Scientist: The target is a bacterial aldoketomutase, or possibly one domain of it: MSMKAKRLLHTRLRISNLEESIKFFTQVLGMNVVRQTKSPRGSVLTFLRIAGSEEEIELCYYPESGKVDVPPDLIHLAFEVDNLEQFGIHSSKLGYPFSDGPTITSSGTKFAFIDGPDGYEIELIERKENDSI

The starting binder is a nanobody of 123 residues: QVQLQESGGGLVQAGGSLRLSCAASGQTDSISAMGWFRQAPGKEREFVALIWLIVSLPYYADSVQGRFTISRDNAETTVYLQMNSLKPEDTAVYYCAALEFGLDPRREGFKYWGQGTQVTVSS

Predicted structure:
Amino acid sequence: MSMKAKRLLHTRLRISNLEESIKFFTQVLGMNVVRQTKSPRGSVLTFLRIAGSEEEIELCYYPESGKVDVPPDLIHLAFEVDNLEQFGIHSSKLGYPFSDGPTITSSGTKFAFIDGPDGYEIELIERKENDSI
Amino acid sequence: QVQLQESGGGLVQAGGSLRLSCAASGQTDSISAMGWFRQAPGKEREFVALIWLIVSLPYYADSVQGRFTISRDNAETTVYLQMNSLKPEDTAVYYCAALEFGLDPRREGFKYWGQGTQVTVSS
């Protein structure tokens, strides 16, 4: 028996607007809704996943807790993309231009940021081909 | 606990349109999604479309994308499948299905099923 966690299963994000947030994660990031539920106190919980990954994002909509406004530099989520320039064109058309970058590191990795709904920062990373260890 | 009643099947010529309906009754406020599956003779049942009810978010199989539209009636727990540009290969029994809150349809499947309605597309 191992005394370590086995997997990161999900990250919960509290959100202000359910439709806007689902649209962002499904249309900009290409995630799919995989289940929804309600908590006993009335929170609407929406779970999303990217094909090929097991980790999920859990959106928690609970209007009684008020508007969500994530401060800068508190947290971000990073997603790998195949082509950062083409992703930037795609996300800009949907109303989410890069908020920082693009930047190219000395190793040739490209990255940029977008600001998601409620101020959730998203990092987008294009790795070089054969960049696996 | 949840009963599903399909209607709207029938015979239609290729290129035509048909609209299926599925009304849910019983404990319908515990349903997170409703959808459609189909089974052609000699084939396994396959996914066609689903709609997540809280936000009316639709998903489609690749084979029907752009031709079929799933929608819902906000006043009743009823979903519709508008099938346009029908092809002979769309011929199948179409089943309505419903998913309880908290379940992942890809891991756990749908719990509630209708009896099916025949759709036949002639050339």
């Amino acid at each position: 028996m191992s005394m370590k966690a086995k997997r990161l299963l999900h990250t919960r994000l509290r959100i202000s607007n359910l439709e806007e947030s689902i649209k962002f994660f499904t249309q900009v990031l290409g995630m799919n809704v995989v289940r929804q539920t309600k908590s006993p106190r009335g929170s609407v919980l929406t779970f999303l996943r990217i094909a090929g990954s097991e980790e999920e994002i859990e959106l928690c909509y609970y209007p009684e807790s008020g508007k969500v406004d994530v401060p800068p530099d508190l947290i971000h989520l990073a997603f790998e993309v195949d082509n950062l320039e083409q992703f930037g064109i795609h996300s800009s058309k949907l109303g989410y231009p890069f908020s920082d970058g693009p930047t190219i590191t000395s190793s040739g990795t490209k990255f940029a940021f977008i600001d998601g709904p409620d101020g959730y920062e998203i990092e987008l990373i294009e790795r070089k081909e054969n960049d696996s260890i | 606990q949840v009963q599903l009643q399909e209607s709207g099947g029938g015979l239609v010529q290729a290129g035509g349109s048909l609209r299926l309906s599925c009304a849910a009754s019983g404990q319908t406020d515990s349903i997170s999604a409703m959808g459609w599956f189909r089974q052609a003779p000699g084939k396994e049942r396959e996914f066609v479309a689903l709609i997540w009810l809280i936000v009316s978010l639709p998903y489609y199989a690749d084979s029907v994308q752009g031709r079929f539209t799933i929608s819902r009636d906000n006043a009743e727990t009823t979903v519709y499948l508008q099938m346009n540009s029908l092809k002979p290969e769309d011929t199948a029994v179409y089943y309505c299905a419903a998913l309880e809150f908290g379940l992942d349809p890809r891991r756990e499947g749908f719990k509630y099923w209708g009896q099916g309605t025949q759709v036949t597309v002639s050339s």

Where does it sit?

Colleague: Mainly along a target strand running from Asn32 to Lys38. The binder's CDR2 loop covers part of that strand and reaches the target's Val44 and its helix residues Leu18 and Ile22. CDR3 meets the same strand and the target's Arg49. Numbering is sequential along each chain, with no antibody scheme. All structures and effects on binding here are computed, so they are presumably reasonable guesses, but none is measured.

Scientist: In the binder's CDR3, Arg106 only grazes target Asn32. Does p.Arg106Leu weaken or strengthen the grip?

Colleague: It is predicted to weaken it, and the binder has no reliable placement. So marginal a contact doesn't explain the loss. The starting design remains the parent, the best so far, on which the next edit is made.

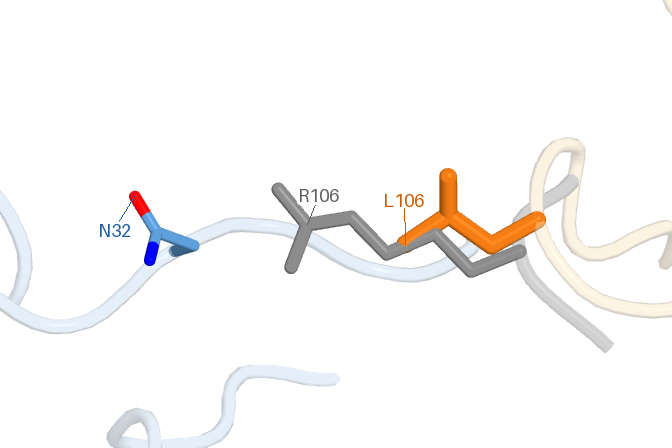
Binder edit p.Arg106Leu near target Asn32, with the old side chain gray, the new one orange and the target blue. In every panel, a dashed line is a polar contact in that particular model; the text goes by what most predictions agree on, which may be fewer bonds.

Scientist: Binder Asp104 rests on target Val34 and forms a salt bridge with Arg49, close to the like charge of Glu56. Should p.Asp104Glu be avoided?

Colleague: No, it boosts predicted binding, and this design becomes the parent. Glu104 keeps those neighbours and adds packing and a salt bridge with target Arg35. The extra methylene probably lets its carboxylate reach both arginines. Binder Arg107 also no longer lies near the like charge of target Arg49.

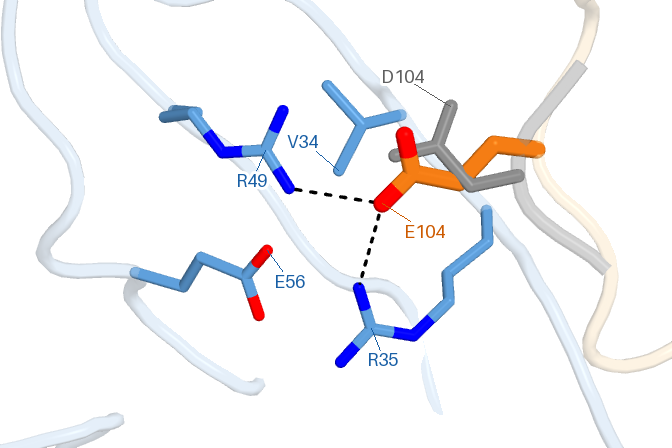
Edit p.Asp104Glu with target Val34, Arg35, Arg49 and Glu56.

Scientist: Trp52, in CDR2, lies across the target strand from Val33 to Gln36. How does p.Trp52Leu alter the interaction?

Colleague: The modelled interaction is greatly diminished, and no dependable pose emerges. Leucine is hydrophobic too, but probably too small to cover the stretch that the flat indole spans. The parent keeps Trp52.

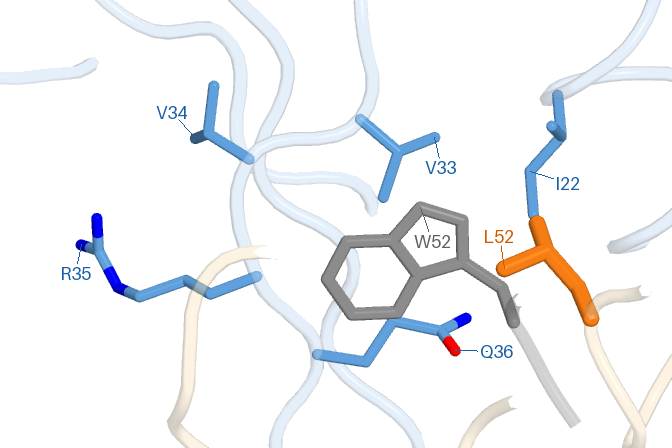
Edit p.Trp52Leu with target Ile22 and Val33 through Gln36.

Scientist: Binder Tyr59 leans on target Asn32 and hydrogen-bonds to the Val33 backbone, while binder Gly102 pairs backbone to backbone with target Gln36. With p.Tyr59Phe and p.Gly102Asn, does the binder become less sticky?

Colleague: Yes, far less sticky in the prediction, with its position uncertain, so neither edit is kept. Phenylalanine lacks the hydroxyl, and asparagine may crowd a close backbone approach, but this design alone cannot separate the two.

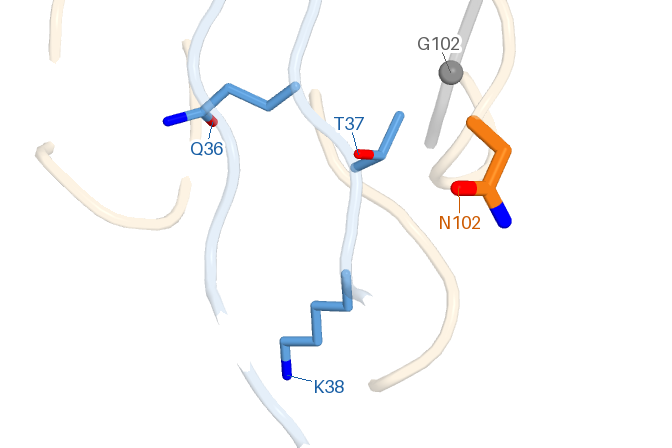
Edit p.Gly102Asn with target Gln36, Thr37 and Lys38.

Scientist: Binder Trp52 covers target Val33 through Gln36, and binder Ile54 touches target Val44. Do p.Trp52Asp and p.Ile54Tyr together weaken or strengthen the grip?

Colleague: They weaken the predicted grip severely, leaving no convincing arrangement, and the parent stands. Putting a small charged group where a broad ring was packed is a plausible cause, though the tyrosine's share is unknown from this pair.

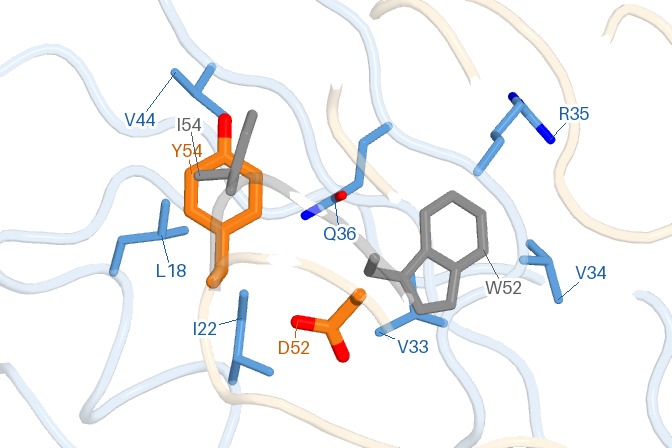
Edits p.Trp52Asp and p.Ile54Tyr with target Leu18, Ile22, Val33 through Gln36, and Val44.

Scientist: Take binder Tyr59 alone, with its contact to target Asn32 and its bond to the Val33 backbone. Should p.Tyr59Phe be avoided?

Colleague: Not necessarily; it is predicted to be about neutral, and the parent is unchanged. Phe59 loses the hydrogen bond and only brushes Asn32, so those contacts seem dispensable. That points to p.Gly102Asn, alone or in combination, as the trouble in the earlier pair.

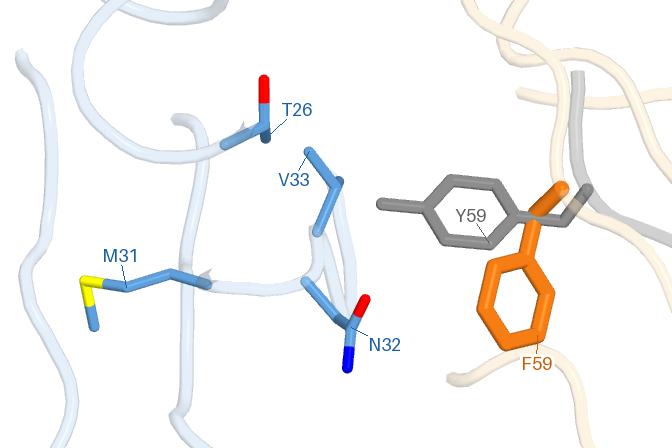
Edit p.Tyr59Phe with target Thr26, Met31, Asn32 and Val33.

Scientist: In CDR3, Phe101 sits against target Thr37 and Lys38, and Leu103 skims target Val34 and Arg35. How do p.Phe101Trp and p.Leu103Tyr alter the interaction?

Colleague: The computed interaction is enhanced, and both edits enter the parent. Trp101 keeps the old contacts and extends to target Gln36 and Val44, whereas Tyr103 stays peripheral. The larger ring at 101 is a likely explanation, but neither edit is tested alone.

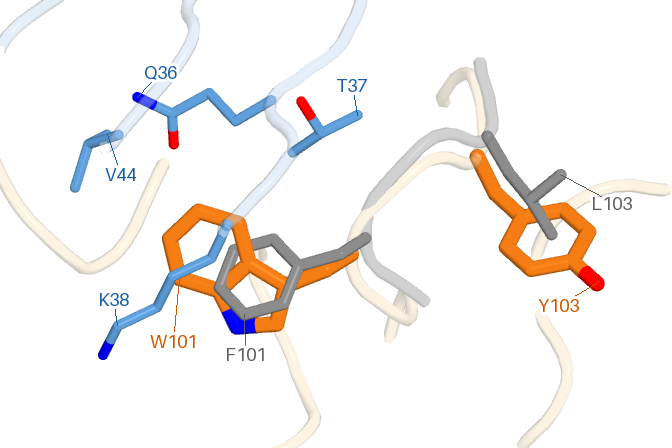
Edits p.Phe101Trp and p.Leu103Tyr with target Gln36, Thr37, Lys38 and Val44.

Scientist: Binder Val55 nestles against Leu18 and Ile22 on the target helix. With p.Val55Thr, does the binder become less sticky?

Colleague: Yes, it is expected to be much less sticky, and it cannot be placed with confidence. Threonine has nearly valine's shape but swaps a methyl for a hydroxyl, which presumably gives up water without finding a partner on this greasy patch. Val55 stays.

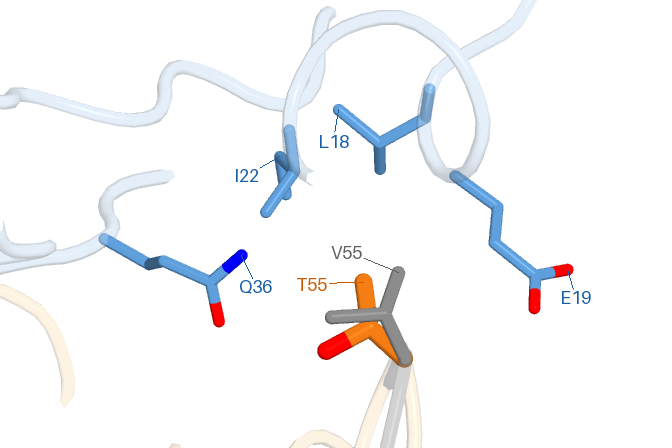
Edit p.Val55Thr with target Leu18, Glu19, Ile22 and Gln36.

Scientist: Binder Trp52 lies along the target strand, and binder Glu104 bridges target Arg35 and Arg49. Do p.Trp52Phe and p.Glu104Asp loosen or tighten the grip?

Colleague: They loosen the modelled grip sharply, with no trustworthy pose, and are dropped. Aspartate undoes an earlier gain, and phenylalanine offers less surface than tryptophan. Both could contribute.

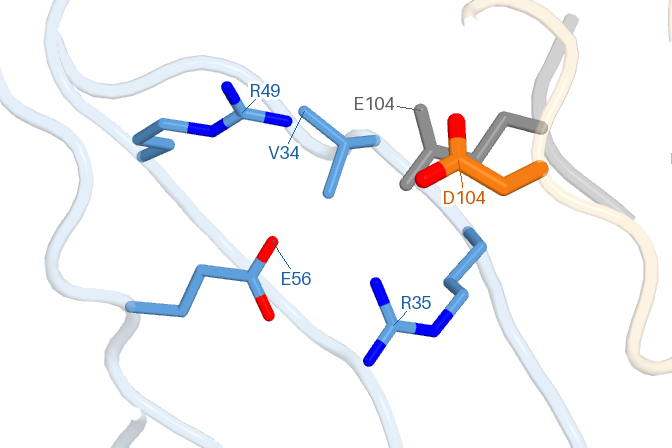
Edit p.Glu104Asp with target Val34, Arg35, Arg49 and Glu56.

Scientist: The binder's Trp52 covers target Val33 through Gln36, and its Trp101 covers target Gln36 through Lys38 plus Val44. Should p.Trp52Phe with p.Trp101His be avoided?

Colleague: Yes, predicted binding drops steeply, and the placement becomes unclear. Both replacements are aromatic but smaller, which suggests that just having a ring at each position is not enough. The parent retains both tryptophans.

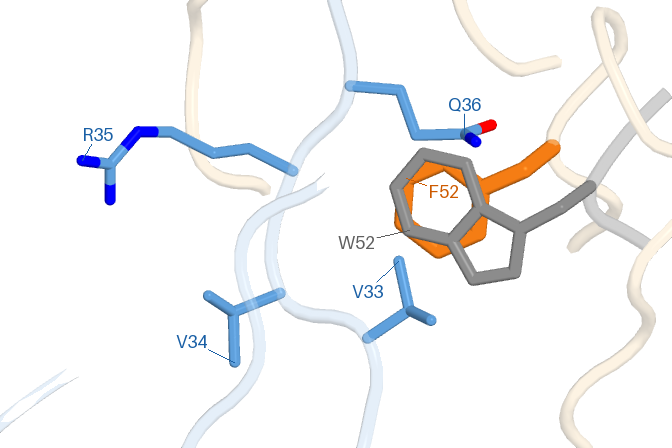
Edit p.Trp52Phe with target Val33 through Gln36.

Scientist: Binder Tyr59 meets target Asn32 and Val33, while binder Trp101 spans the strand's other end and target Val44. How do p.Tyr59Phe and p.Trp101Ile alter the interaction?

Colleague: The predicted interaction is diminished, so the parent holds. Phe59 hardly reaches Asn32, and Ile101 retains only target Thr37. Since p.Tyr59Phe is about neutral alone, the lost coverage at 101 is the likelier cause.

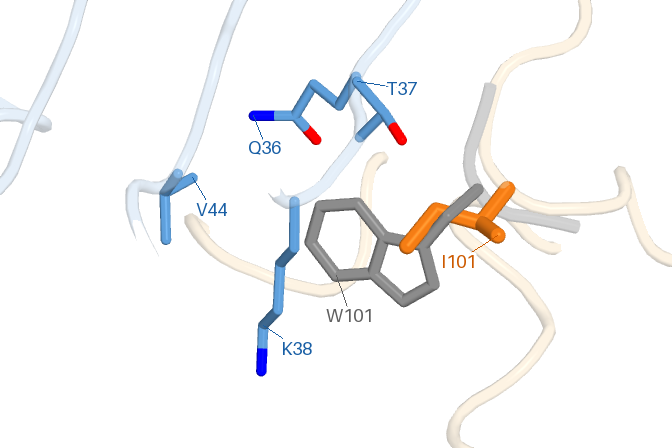
Edit p.Trp101Ile with target Gln36, Thr37, Lys38 and Val44.

Scientist: Binder Trp101 has those same partners, and binder Pro105 rests on target Val34. With p.Trp101Leu and p.Pro105Asp, is the binder less sticky?

Colleague: Yes, far less so as modelled, and no clear pose remains. Leucine may cover too little, and aspartate adds a negative charge next to binder Glu104, but their effects cannot be told apart. Neither carries forward.

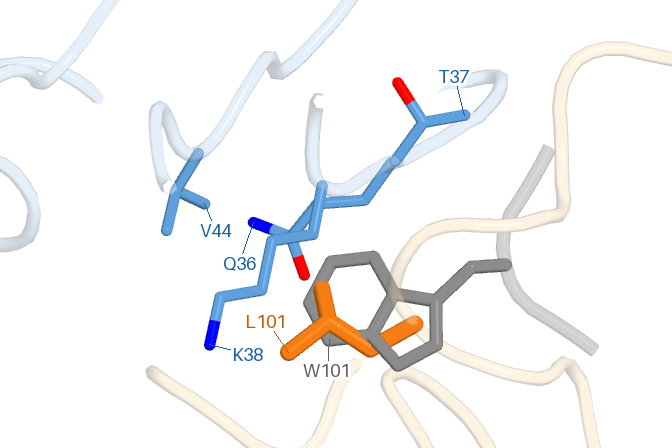
Edit p.Trp101Leu with target Gln36, Thr37, Lys38 and Val44.

Scientist: Ile54, in CDR2, contacts target Val44. Does p.Ile54Tyr by itself weaken or strengthen the grip?

Colleague: It strengthens the predicted grip and joins the parent. Tyr54 keeps Val44 and also reaches target Leu18, so the longer aromatic side chain seems to link the strand and helix patches. Its earlier failure alongside p.Trp52Asp therefore probably comes from the change at 52.

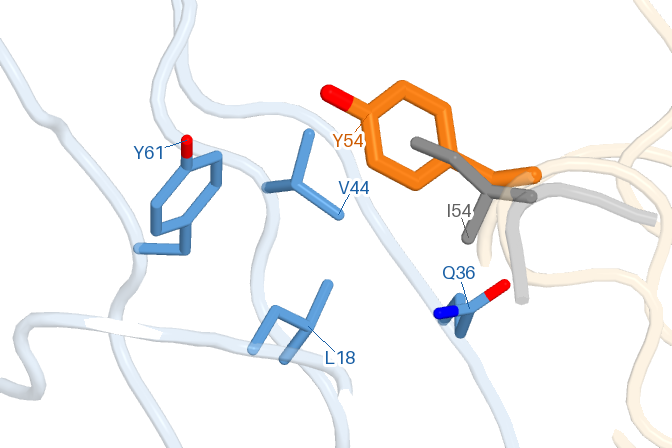
Edit p.Ile54Tyr with target Leu18, Gln36, Val44 and Tyr61.

Scientist: Binder Tyr54 now touches target Leu18 and Val44, and binder Leu57 presses on target Ile22 and Val33. Should p.Tyr54Ile with p.Leu57Thr be avoided?

Colleague: Yes, computed binding falls a long way, and the parent stays. Ile54 only grazes Leu18, and Thr57 scarcely meets Ile22. Hydrophobic packing thins at both positions, so the smaller, more polar threonine may compound the cost of losing the tyrosine.

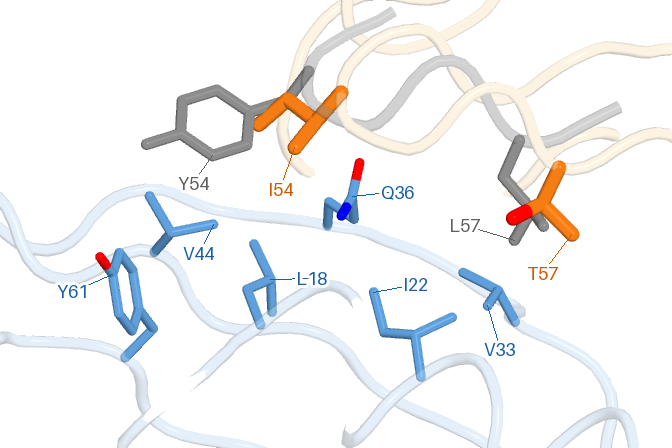
Edits p.Tyr54Ile and p.Leu57Thr with target residues including Leu18, Ile22, Val33 and Val44.

Scientist: In this parent, binder Pro105 only brushes target Val34, and binder Arg107 has no lasting target contact. How do p.Pro105Ala and p.Arg107Glu alter the interaction?

Colleague: It is enhanced in the prediction, and this design becomes the parent. Ala105 forms a backbone-to-backbone hydrogen bond with Val34, plausibly because alanine has the amide hydrogen that proline lacks. Glu107 makes no steady contact, though its charge might suit the target's arginines from a distance. The credit belongs to the pair.

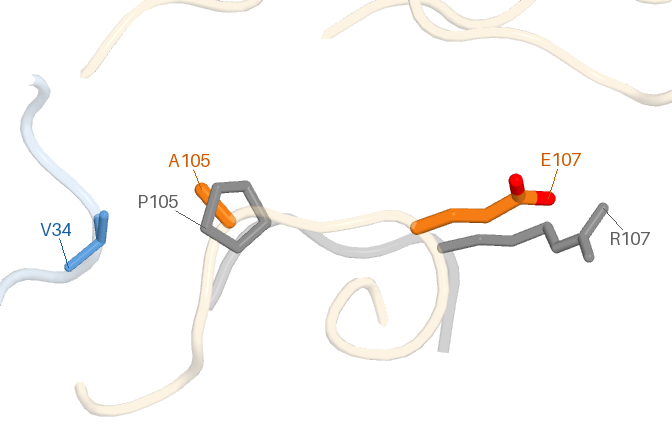
Edits p.Pro105Ala and p.Arg107Glu with target Val34.

Scientist: Neither Ile31 in CDR1 nor Gly109 in CDR3 consistently touches the target. With p.Ile31Leu and p.Gly109Asn, does the binder become less sticky?

Colleague: No, it is predicted to be about equally sticky, and the parent is retained. Neither new residue engages the target. Binder Glu104 gains packing against target Val34 and loses its salt bridge to Arg35, with no evident net effect.

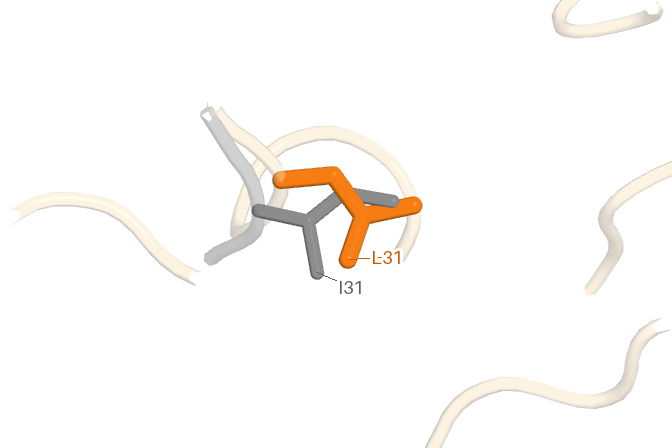
Edit p.Ile31Leu, with no target residue close enough to be drawn.

Scientist: Binder Trp52 still spans target Val33 through Gln36. Does p.Trp52Gln weaken or strengthen the grip?

Colleague: It weakens the computed grip greatly and is not kept. Gln52 hydrogen-bonds to Gln36 but packs only against Val33. Nearby, binder Tyr54 gains target Tyr61, binder Leu57 gains target Glu19 and Lys23, and binder Val55 loses target Ile22. Apparently the new contacts cannot replace the indole's broad cover.

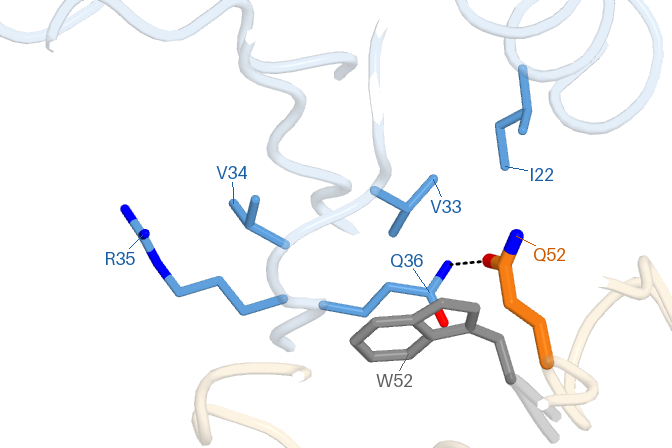
Edit p.Trp52Gln with target Ile22 and Val33 through Gln36.

Scientist: Which design is best overall?

Colleague: The one carrying p.Ile54Tyr, p.Phe101Trp, p.Leu103Tyr, p.Asp104Glu, p.Pro105Ala and p.Arg107Glu. It is predicted to bind far better than the start, with a confidently modelled interface. Its sequence is: QVQLQESGGGLVQAGGSLRLSCAASGQTDSISAMGWFRQAPGKEREFVALIWLYVSLPYYADSVQGRFTISRDNAETTVYLQMNSLKPEDTAVYYCAALEWGYEAREEGFKYWGQGTQVTVSS

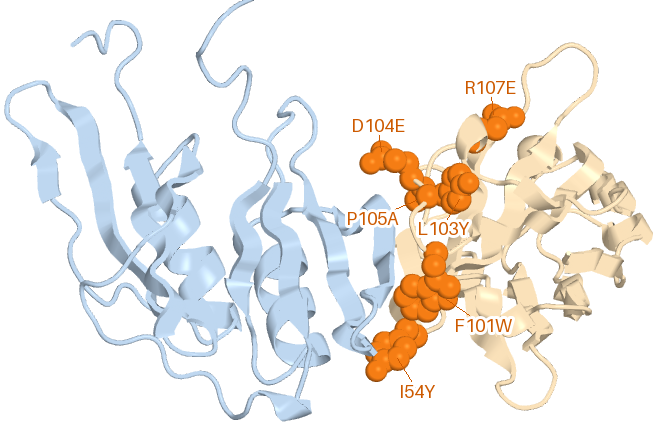
The whole final complex, with the target pale blue, the binder pale orange and side chains that differ from the start as orange spheres.

Scientist: What does this target want from a binder?

Colleague: The predictions favor broad aromatic cover of the target strand, with binder Trp52 over Val33 through Gln36 and binder Trp101 continuing to Lys38. Beside that, they favor hydrophobic packing on the target's Leu18 and Ile22 from binder Val55 and Leu57, with Tyr54 stretching between target Leu18 and Val44.

In CDR3 they favor a backbone free to hydrogen-bond with the strand, as at Gly102 and Ala105, and an acid at 104 long enough to reach both target Arg35 and Arg49. Binder Tyr103 and Glu107 come with improved designs, but their own value is unresolved, and the hydroxyl of Tyr59 appears optional.

The clearest things to avoid in the binder are a smaller or polar residue at 52 and a hydroxyl at 55. Leucine at 106 is also disfavored, for reasons the contacts don't show. On the less direct evidence of paired edits, the predictions also discourage shrinking 101, making 57 small and polar, or adding a side chain at 102.